Designing a minibinder against the XisI protein

The target is the XisI protein from Cyanobacteriota.

Target sequence: MKTTNQLLDLEKWRETLIKIWQYYAAFPYHYGNMKTYTSVSRDGNHFLLVYKGWEDGRRVYGTIVHAEIRNDKIWIHYDDIENGITGELVDAGVPKDRIVLAFHPLEIRQHTWSPVV

Starting binder sequence: MRRLRVRVSVMGANPRRGEVLVRIAVEDERGRRVASMRFAPVRSDAEVERAARRALARARRLV

The predicted pose of the binder on its target:
Amino acid sequence: MKTTNQLLDLEKWRETLIKIWQYYAAFPYHYGNMKTYTSVSRDGNHFLLVYKGWEDGRRVYGTIVHAEIRNDKIWIHYDDIENGITGELVDAGVPKDRIVLAFHPLEIRQHTWSPVV
Amino acid sequence: MRRLRVRVSVMGANPRRGEVLVRIAVEDERGRRVASMRFAPVRSDAEVERAARRALARARRLV
């Protein structure tokens, strides 16, 4: 059972994540029929930054960042930001020991199928 | 052994922040992606070039 203070801390993290994700989605002048946007789960615990559009006549679609608030930590499941999203979270006041990188380094993706979507 | 190409796609712009969001992909000669894509807000052509060079260096370690 979570205390009132723990619930307030989780809401502060949700506000922090939304602000950072919205920074990366706030590119309203679009090129090449591309769009980035933020998606948050109904329970407020999954934060996705997603892109979609068309390039060279092919549909492109993917996840740029996926973070999950779980067990009083922020789990980073996917992070394709050039400098990484972790530093931005720390700079915004999230304790470093509460951030968990839940993915292997970039070379793991060389073993997944890469369908053109 | 084979040449790699960097593809830079402009995802959008925010003129008030003076930034453009770019997606950087590295491809082999057959057009297959090498390494994961990278996304960066950039403020100049020099920043785009630096990000592209880092992406290429990362991809060369994988091939």
């Amino acid at each position: 059972m979570k205390t009132t203070n723990q619930l307030l801390d989780l809401e502060k993290w949700r506000e922090t994540l939304i602000k950072i994700w919205q920074y990366y989605a706030a590119f309203p002048y679009h090129y090449g029929n591309m769009k980035t946007y933020t998606s948050v789960s109904r329970d407020g615990n999954h934060f996705l930054l997603v892109y979609k559009g068309w390039e060279d006549g092919r549909r492109v679609y993917g996840t740029i960042v996926h973070a999950e608030i779980r067990n009083d930590k922020i789990w980073i499941h996917y992070d394709d930001i050039e400098n990484g999203i972790t530093g931005e979270l720390v700079d915004a006041g999230v304790p470093k020991d509460r951030i968990v990188l839940a993915f292997h380094p970039l070379e793991i993706r060389q073993h997944t199928w890469s369908p053109v979507v | 052994m084979r040449r790699l190409r960097v593809r830079v796609s402009v995802m959008g712009a925010n003129p008030r922040r003076g930034e453009v969001l770019v997606r950087i992909a590295v491809e082999d000669e057959r057009g297959r992606r090498v390494a994961s894509m990278r996304f960066a807000p950039v403020r100049s052509d020099a920043e785009v070039e630096r990000a592209a060079r880092r992406a290429l260096a990362r991809a060369r370690r994988l091939v």

All structures and outcomes here are computed predictions about the binding interface, not measurements.

1. The first round makes Ser9Gly and Leu21Ile in the starting binder, and predicted affinity falls sharply. Beforehand, Ser9 hydrogen-bonds to target Glu55 and Leu21 rests against target Phe27. The variant cannot be placed reliably on the target, so its contacts are unknown. Glycine removes a hydroxyl and may loosen the first strand, though either change could be responsible. The starting binder remains the working design.

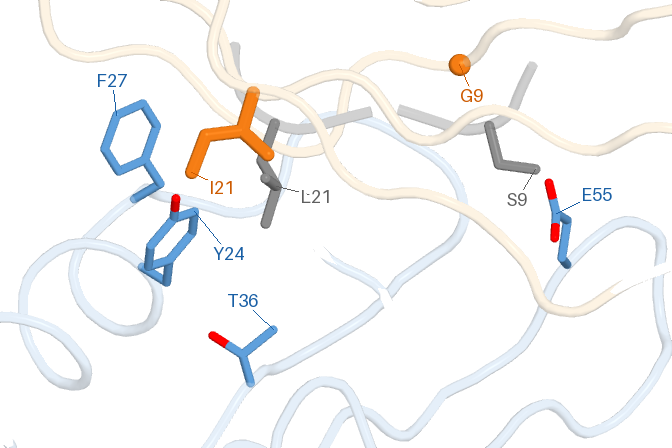
Leu21Ile and Ser9Gly, with old side chains in gray, new in orange, and target Tyr24, Phe27, Thr36 and Glu55 in blue. Only one of the repeated predictions is pictured each time, with dashes for its possible hydrogen bonds; the description keeps to bonds found in a majority of the models.

2. With Ser9Thr, Met37Pro and Pro41Val, the binder is predicted to be tighter than the working design. Thr9 keeps the bond to target Glu55 and adds contact with Met34. Val41 reaches target Phe27 as well as Tyr23 and Tyr24, while binder position 37 stays peripheral. Threonine and valine both suit strands, which may help alongside the added packing. All three changes are carried forward.

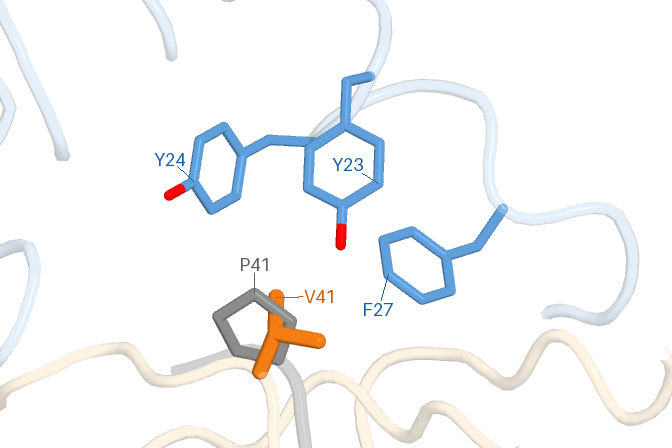
Pro41Val beside target Tyr23, Tyr24 and Phe27.

3. After Met11Leu, Asn14Met and Phe39Asn, modelled binding is far worse than that of the working design. No dependable complex emerges. Previously, Met11 lies against target Met34 and Tyr51, Asn14 against target Phe27 and Pro28, and Phe39 against target Tyr51, Ile64 and Asp80. Putting a small amide in place of that ring is one plausible cause. The changes are discarded.

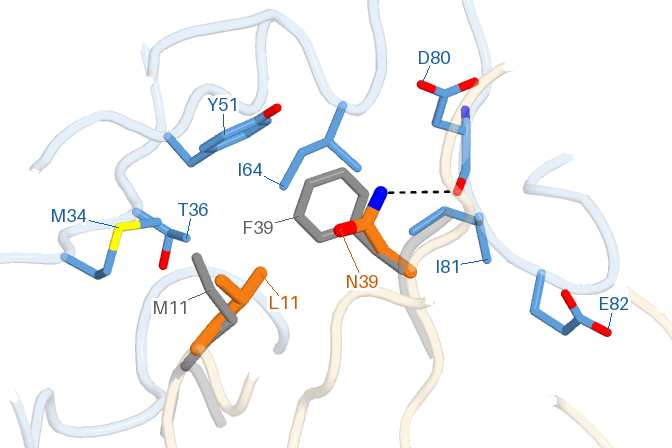
Phe39Asn and Met11Leu with target Met34, Tyr51, Ile64 and Asp80.

4. Introducing Leu21Val and Arg38Gln lowers predicted affinity. The shorter Val21 still touches target Phe27. Gln38 replaces a salt bridge to target Asp80 with a neutral hydrogen bond and loses the bond to the target's Ile81 backbone. Less bulk at 21 or lost charge at 38 could explain the result, and neither change is kept.

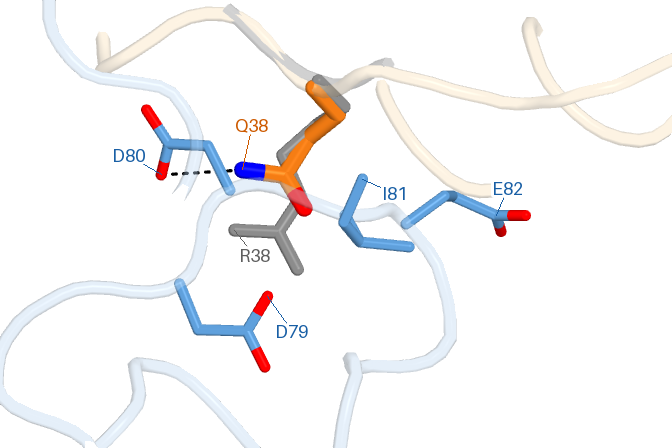
Arg38Gln beside target Asp79, Asp80, Ile81 and Glu82.

5. Once Arg7Leu and Val41Met are made, the computed interaction is about as strong as before. Leu7 trades a salt bridge with target Asp56 for packing against Glu55. Met41 meets the same three target rings as valine, suggesting that this patch accepts more than one hydrophobic shape. The working design stays as it is.

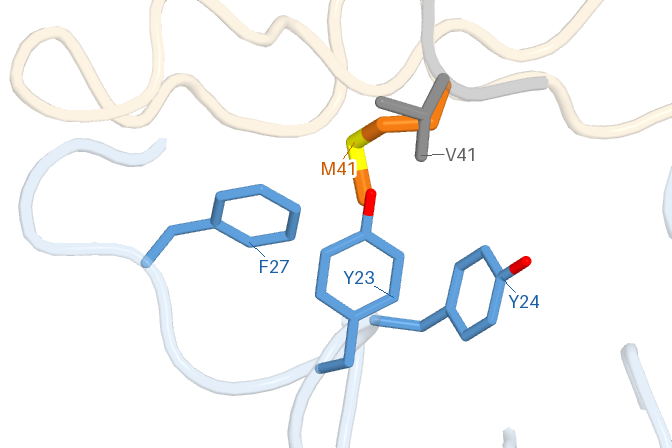
Val41Met with target Tyr23, Tyr24 and Phe27.

6. Following Ser36Lys and Phe39Met, predicted affinity decreases. Lys36, in a loop, turns a hydrogen bond with target Asp80 into a salt bridge. Met39 preserves the third strand's backbone pairing with target Asp80 and Glu82, but its side chain now packs only against Ile64. The missing ring probably outweighs any electrostatic gain, and both changes are dropped.

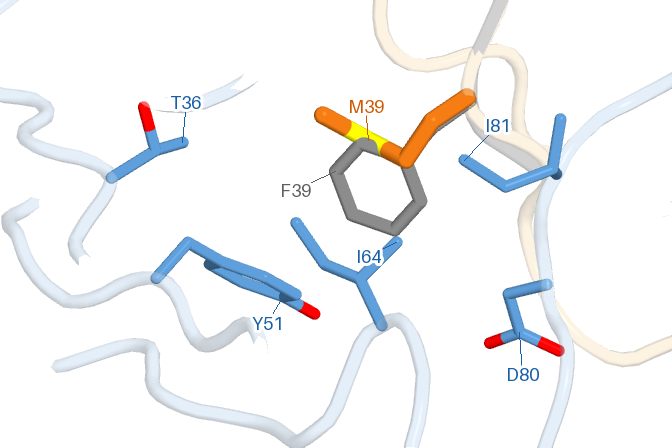
Phe39Met among target Tyr51, Ile64 and Asp80.

7. With Pro15Arg and Val20Ile, the binder is expected to be about as tight as the working design. The loop gives up proline's contact with target Tyr29, and Arg15 finds no lasting partner. Binder position 20 only grazes target Phe27 in either form. Neither position seems to contribute much, and the changes are not adopted.

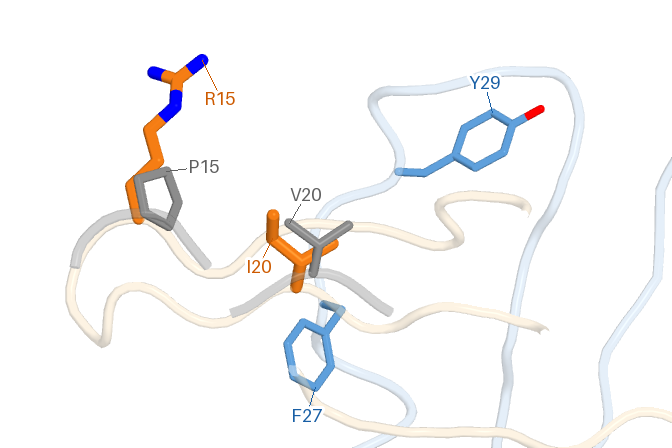
Pro15Arg and Val20Ile near target Phe27 and Tyr29.

8. After Met11Arg, Ser36Lys and Arg38Tyr, predicted binding is much worse. Arg11 gains a salt bridge to target Glu55 but leaves Tyr51. Meanwhile, binder Thr9 loses its bond to that glutamate, and binder Arg23 loses its hold on that tyrosine. The salt bridge to target Asp80 passes from binder position 38 to 36. Arg11 may be disrupting its neighbours, although the three effects cannot be separated. None is kept.

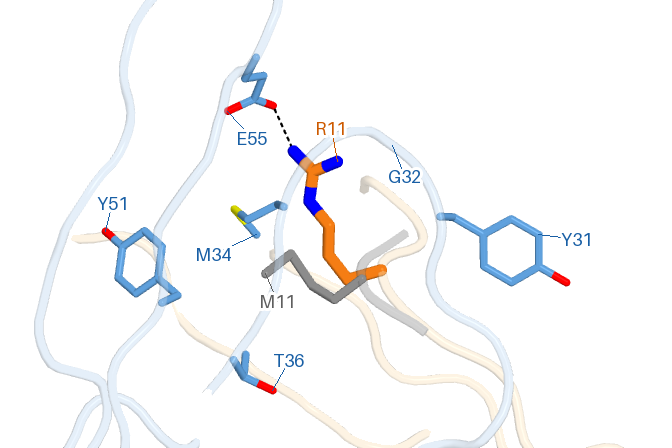
Met11Arg with target Tyr31, Met34, Tyr51 and Glu55.

9. Introducing Asn14Asp and Ala40Thr raises predicted affinity. Thr40, on the third strand, retains alanine's packing against target Glu82 and adds a hydrogen bond to it, a plausible source of the gain. Asp14 touches target Phe27 and Pro28 just as asparagine does, so its contacts explain little. Both changes enter the working design.

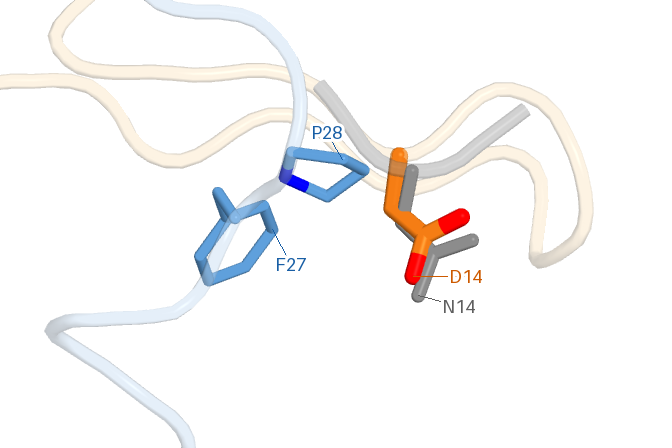
Asn14Asp beside target Phe27 and Pro28.

10. Once Glu19Met and Pro37Leu are made, the modelled interaction weakens. Met19, on the second strand, lies against target Phe27 but lacks glutamate's hydrogen bond to target Tyr23. Leu37 remains marginal to the interface. The lost bond or a more flexible loop may be the cost, and both changes are set aside.

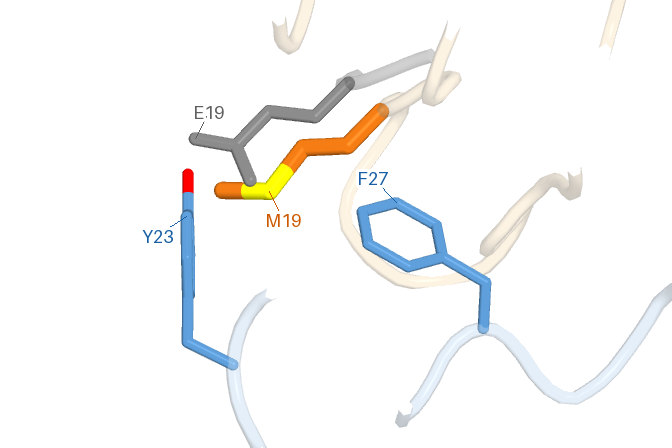
Glu19Met with target Tyr23 and Phe27.

11. Following Arg23Phe and Arg54His, computed affinity decreases. Phe23 spreads over target Met34, Tyr51 and Glu55 but cannot form arginine's salt bridge with Glu55. On the helix, His54 exchanges a salt bridge to target Glu82 for hydrogen bonds and packing. These acidic sites appear to prefer positive partners, and the working design retains both arginines.

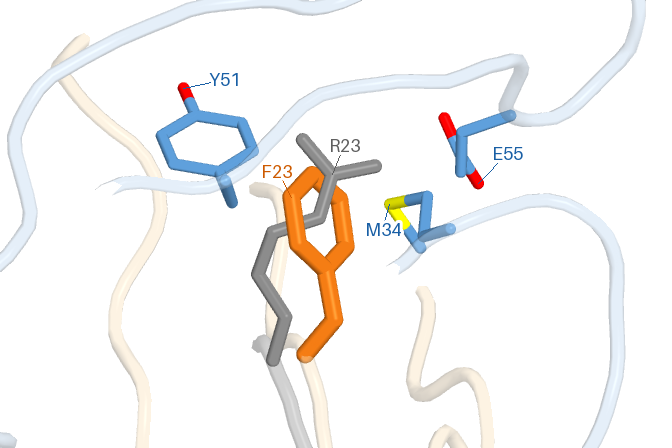
Arg23Phe with target Met34, Tyr51 and Glu55.

12. With Leu21Trp and Ala51Leu, the binder is predicted to be tighter than the working design. Leu21 by now touches target Tyr24 and Phe27. Tryptophan keeps both, extends to target Thr36, Leu49 and Ile81, and hydrogen-bonds to Thr36. Its large ring seems to fill a mostly hydrophobic pocket that offers one polar partner. Helix residue Leu51 also settles against target Glu82, which alanine hardly reaches, so the credit may be shared. Both changes are carried forward.

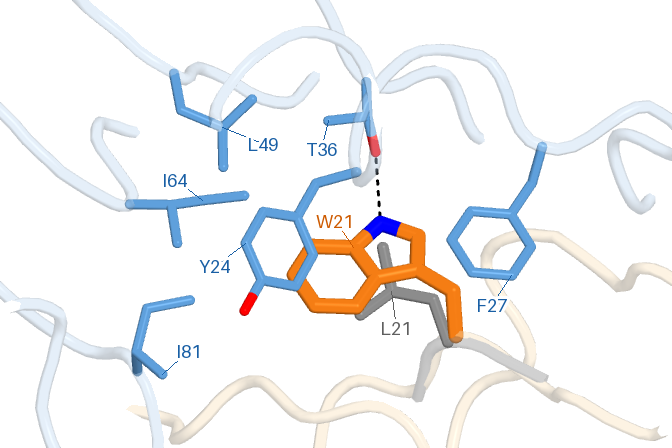
Leu21Trp among target Tyr24, Phe27, Thr36, Leu49 and Ile81.

13. After Pro15Thr and Trp21Val, modelled binding is far worse. Of tryptophan's target partners, Val21 keeps only Phe27, and Thr15 loses touch with target Tyr29. Since losing that loop contact is tolerated in round 7, the emptied pocket is the likelier cause. The working design is unchanged.

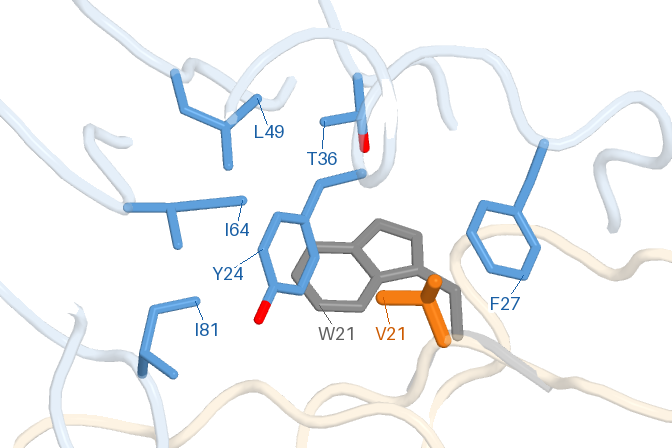
Trp21Val among target Tyr24, Phe27, Thr36, Leu49 and Ile81.

14. Introducing Val10Ala, Arg16Leu and Arg23Lys greatly lowers predicted affinity. Ala10 contacts target Met34 instead of Tyr31, and binder Met11 shifts from target Met34 and Tyr51 onto Tyr31. Lys23 preserves the salt bridge to target Glu55, and binder position 16 has no stable partner either way. Rearranged packing along the first strand may explain the loss. All three changes are dropped.

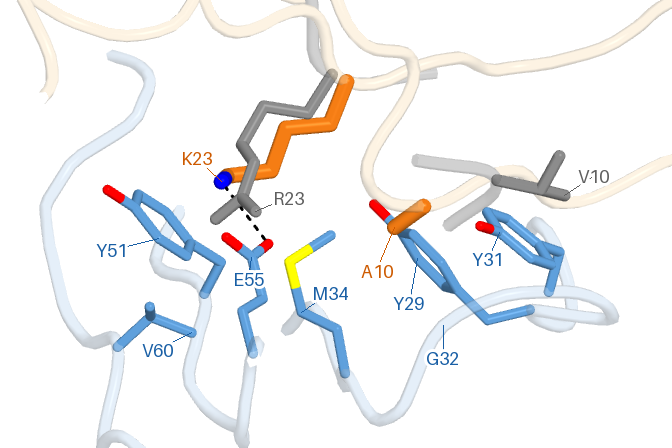
Arg23Lys and Val10Ala with target Tyr31, Met34, Tyr51 and Glu55.

15. Once Val10Trp, Glu19Val and Phe39Ile are made, the computed interaction is severely weakened. Trp10 and Ile39 keep their predecessors' partners, but Val19 cannot hydrogen-bond to target Tyr23. Binder Trp21 also loses its bond to target Thr36 and its contact with Ile81, suggesting that changes nearby can unsettle it. None is retained.

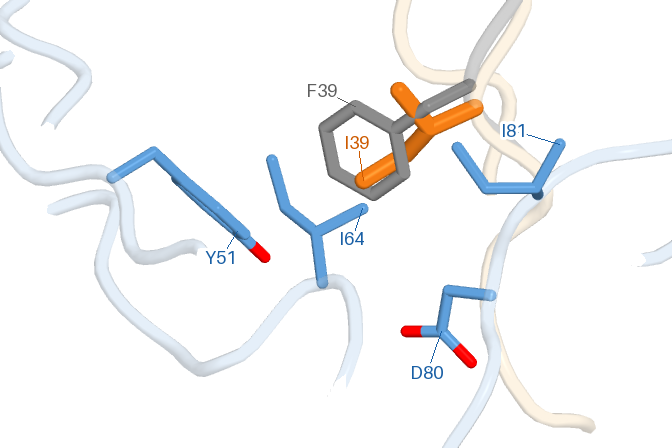
Phe39Ile with target Tyr51, Ile64, Asp80 and Ile81.

16. Following Asp14Asn, Glu19Leu and Arg58Gln, predicted affinity decreases. Asn14 keeps the same contacts, whereas Leu19 loses the bond to target Tyr23 and only brushes Phe27. On the binder's helix, Gln58 gives up the salt bridge to target Glu82. Either lost polar contact could matter, and the changes are not kept.

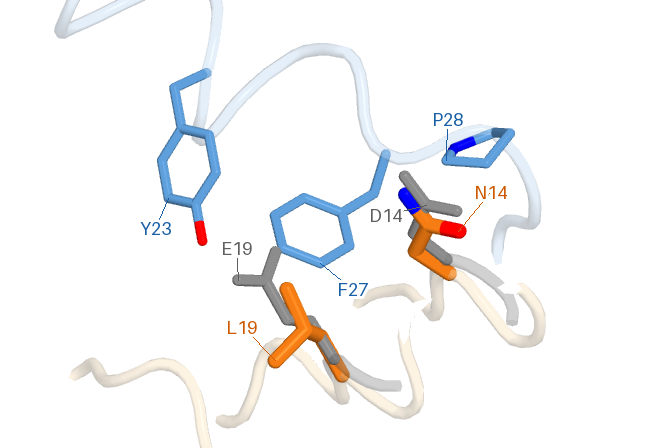
Asp14Asn and Glu19Leu near target Tyr23, Phe27 and Pro28.

The best design overall comes from round 12 and is predicted to bind far better than the start. It carries Ser9Thr, Asn14Asp, Leu21Trp, Met37Pro, Ala40Thr, Pro41Val and Ala51Leu.

Final binder sequence: MRRLRVRVTVMGADPRRGEVWVRIAVEDERGRRVASPRFTVVRSDAEVERLARRALARARRLV

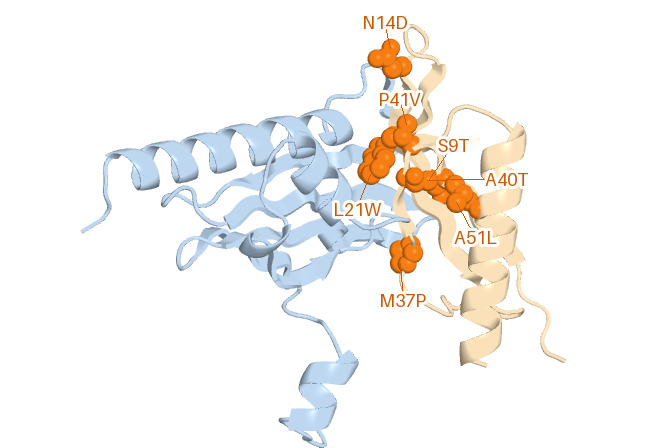
The final complex, with the target pale blue, the binder pale orange and side chains that differ from the start as orange spheres.

Because every round combines changes, the target's preferences at single positions are inferences. The predictions favor a hydrophobic centre on the binder's strands: tryptophan at 21 for the pocket around target Phe27, Thr36 and Leu49, and phenylalanine at 39 against target Tyr51 and Ile64. Binder Val10, Met11 and a nonpolar residue at 41 extend this surface, while the backbone at 13 and 39 pairs with the target's backbone.

Around that centre, the predictions favor binder arginines at 23, 38, 54 and 58, facing target Glu55, Asp80 and Glu82. They also favor threonines at 9 and 40, and glutamate at 19 as a partner for target Tyr23. They argue against shrinking position 21, removing the ring at 39, making 19 hydrophobic, disturbing the packing at 10 and 11, or trading those salt bridges for neutral contacts.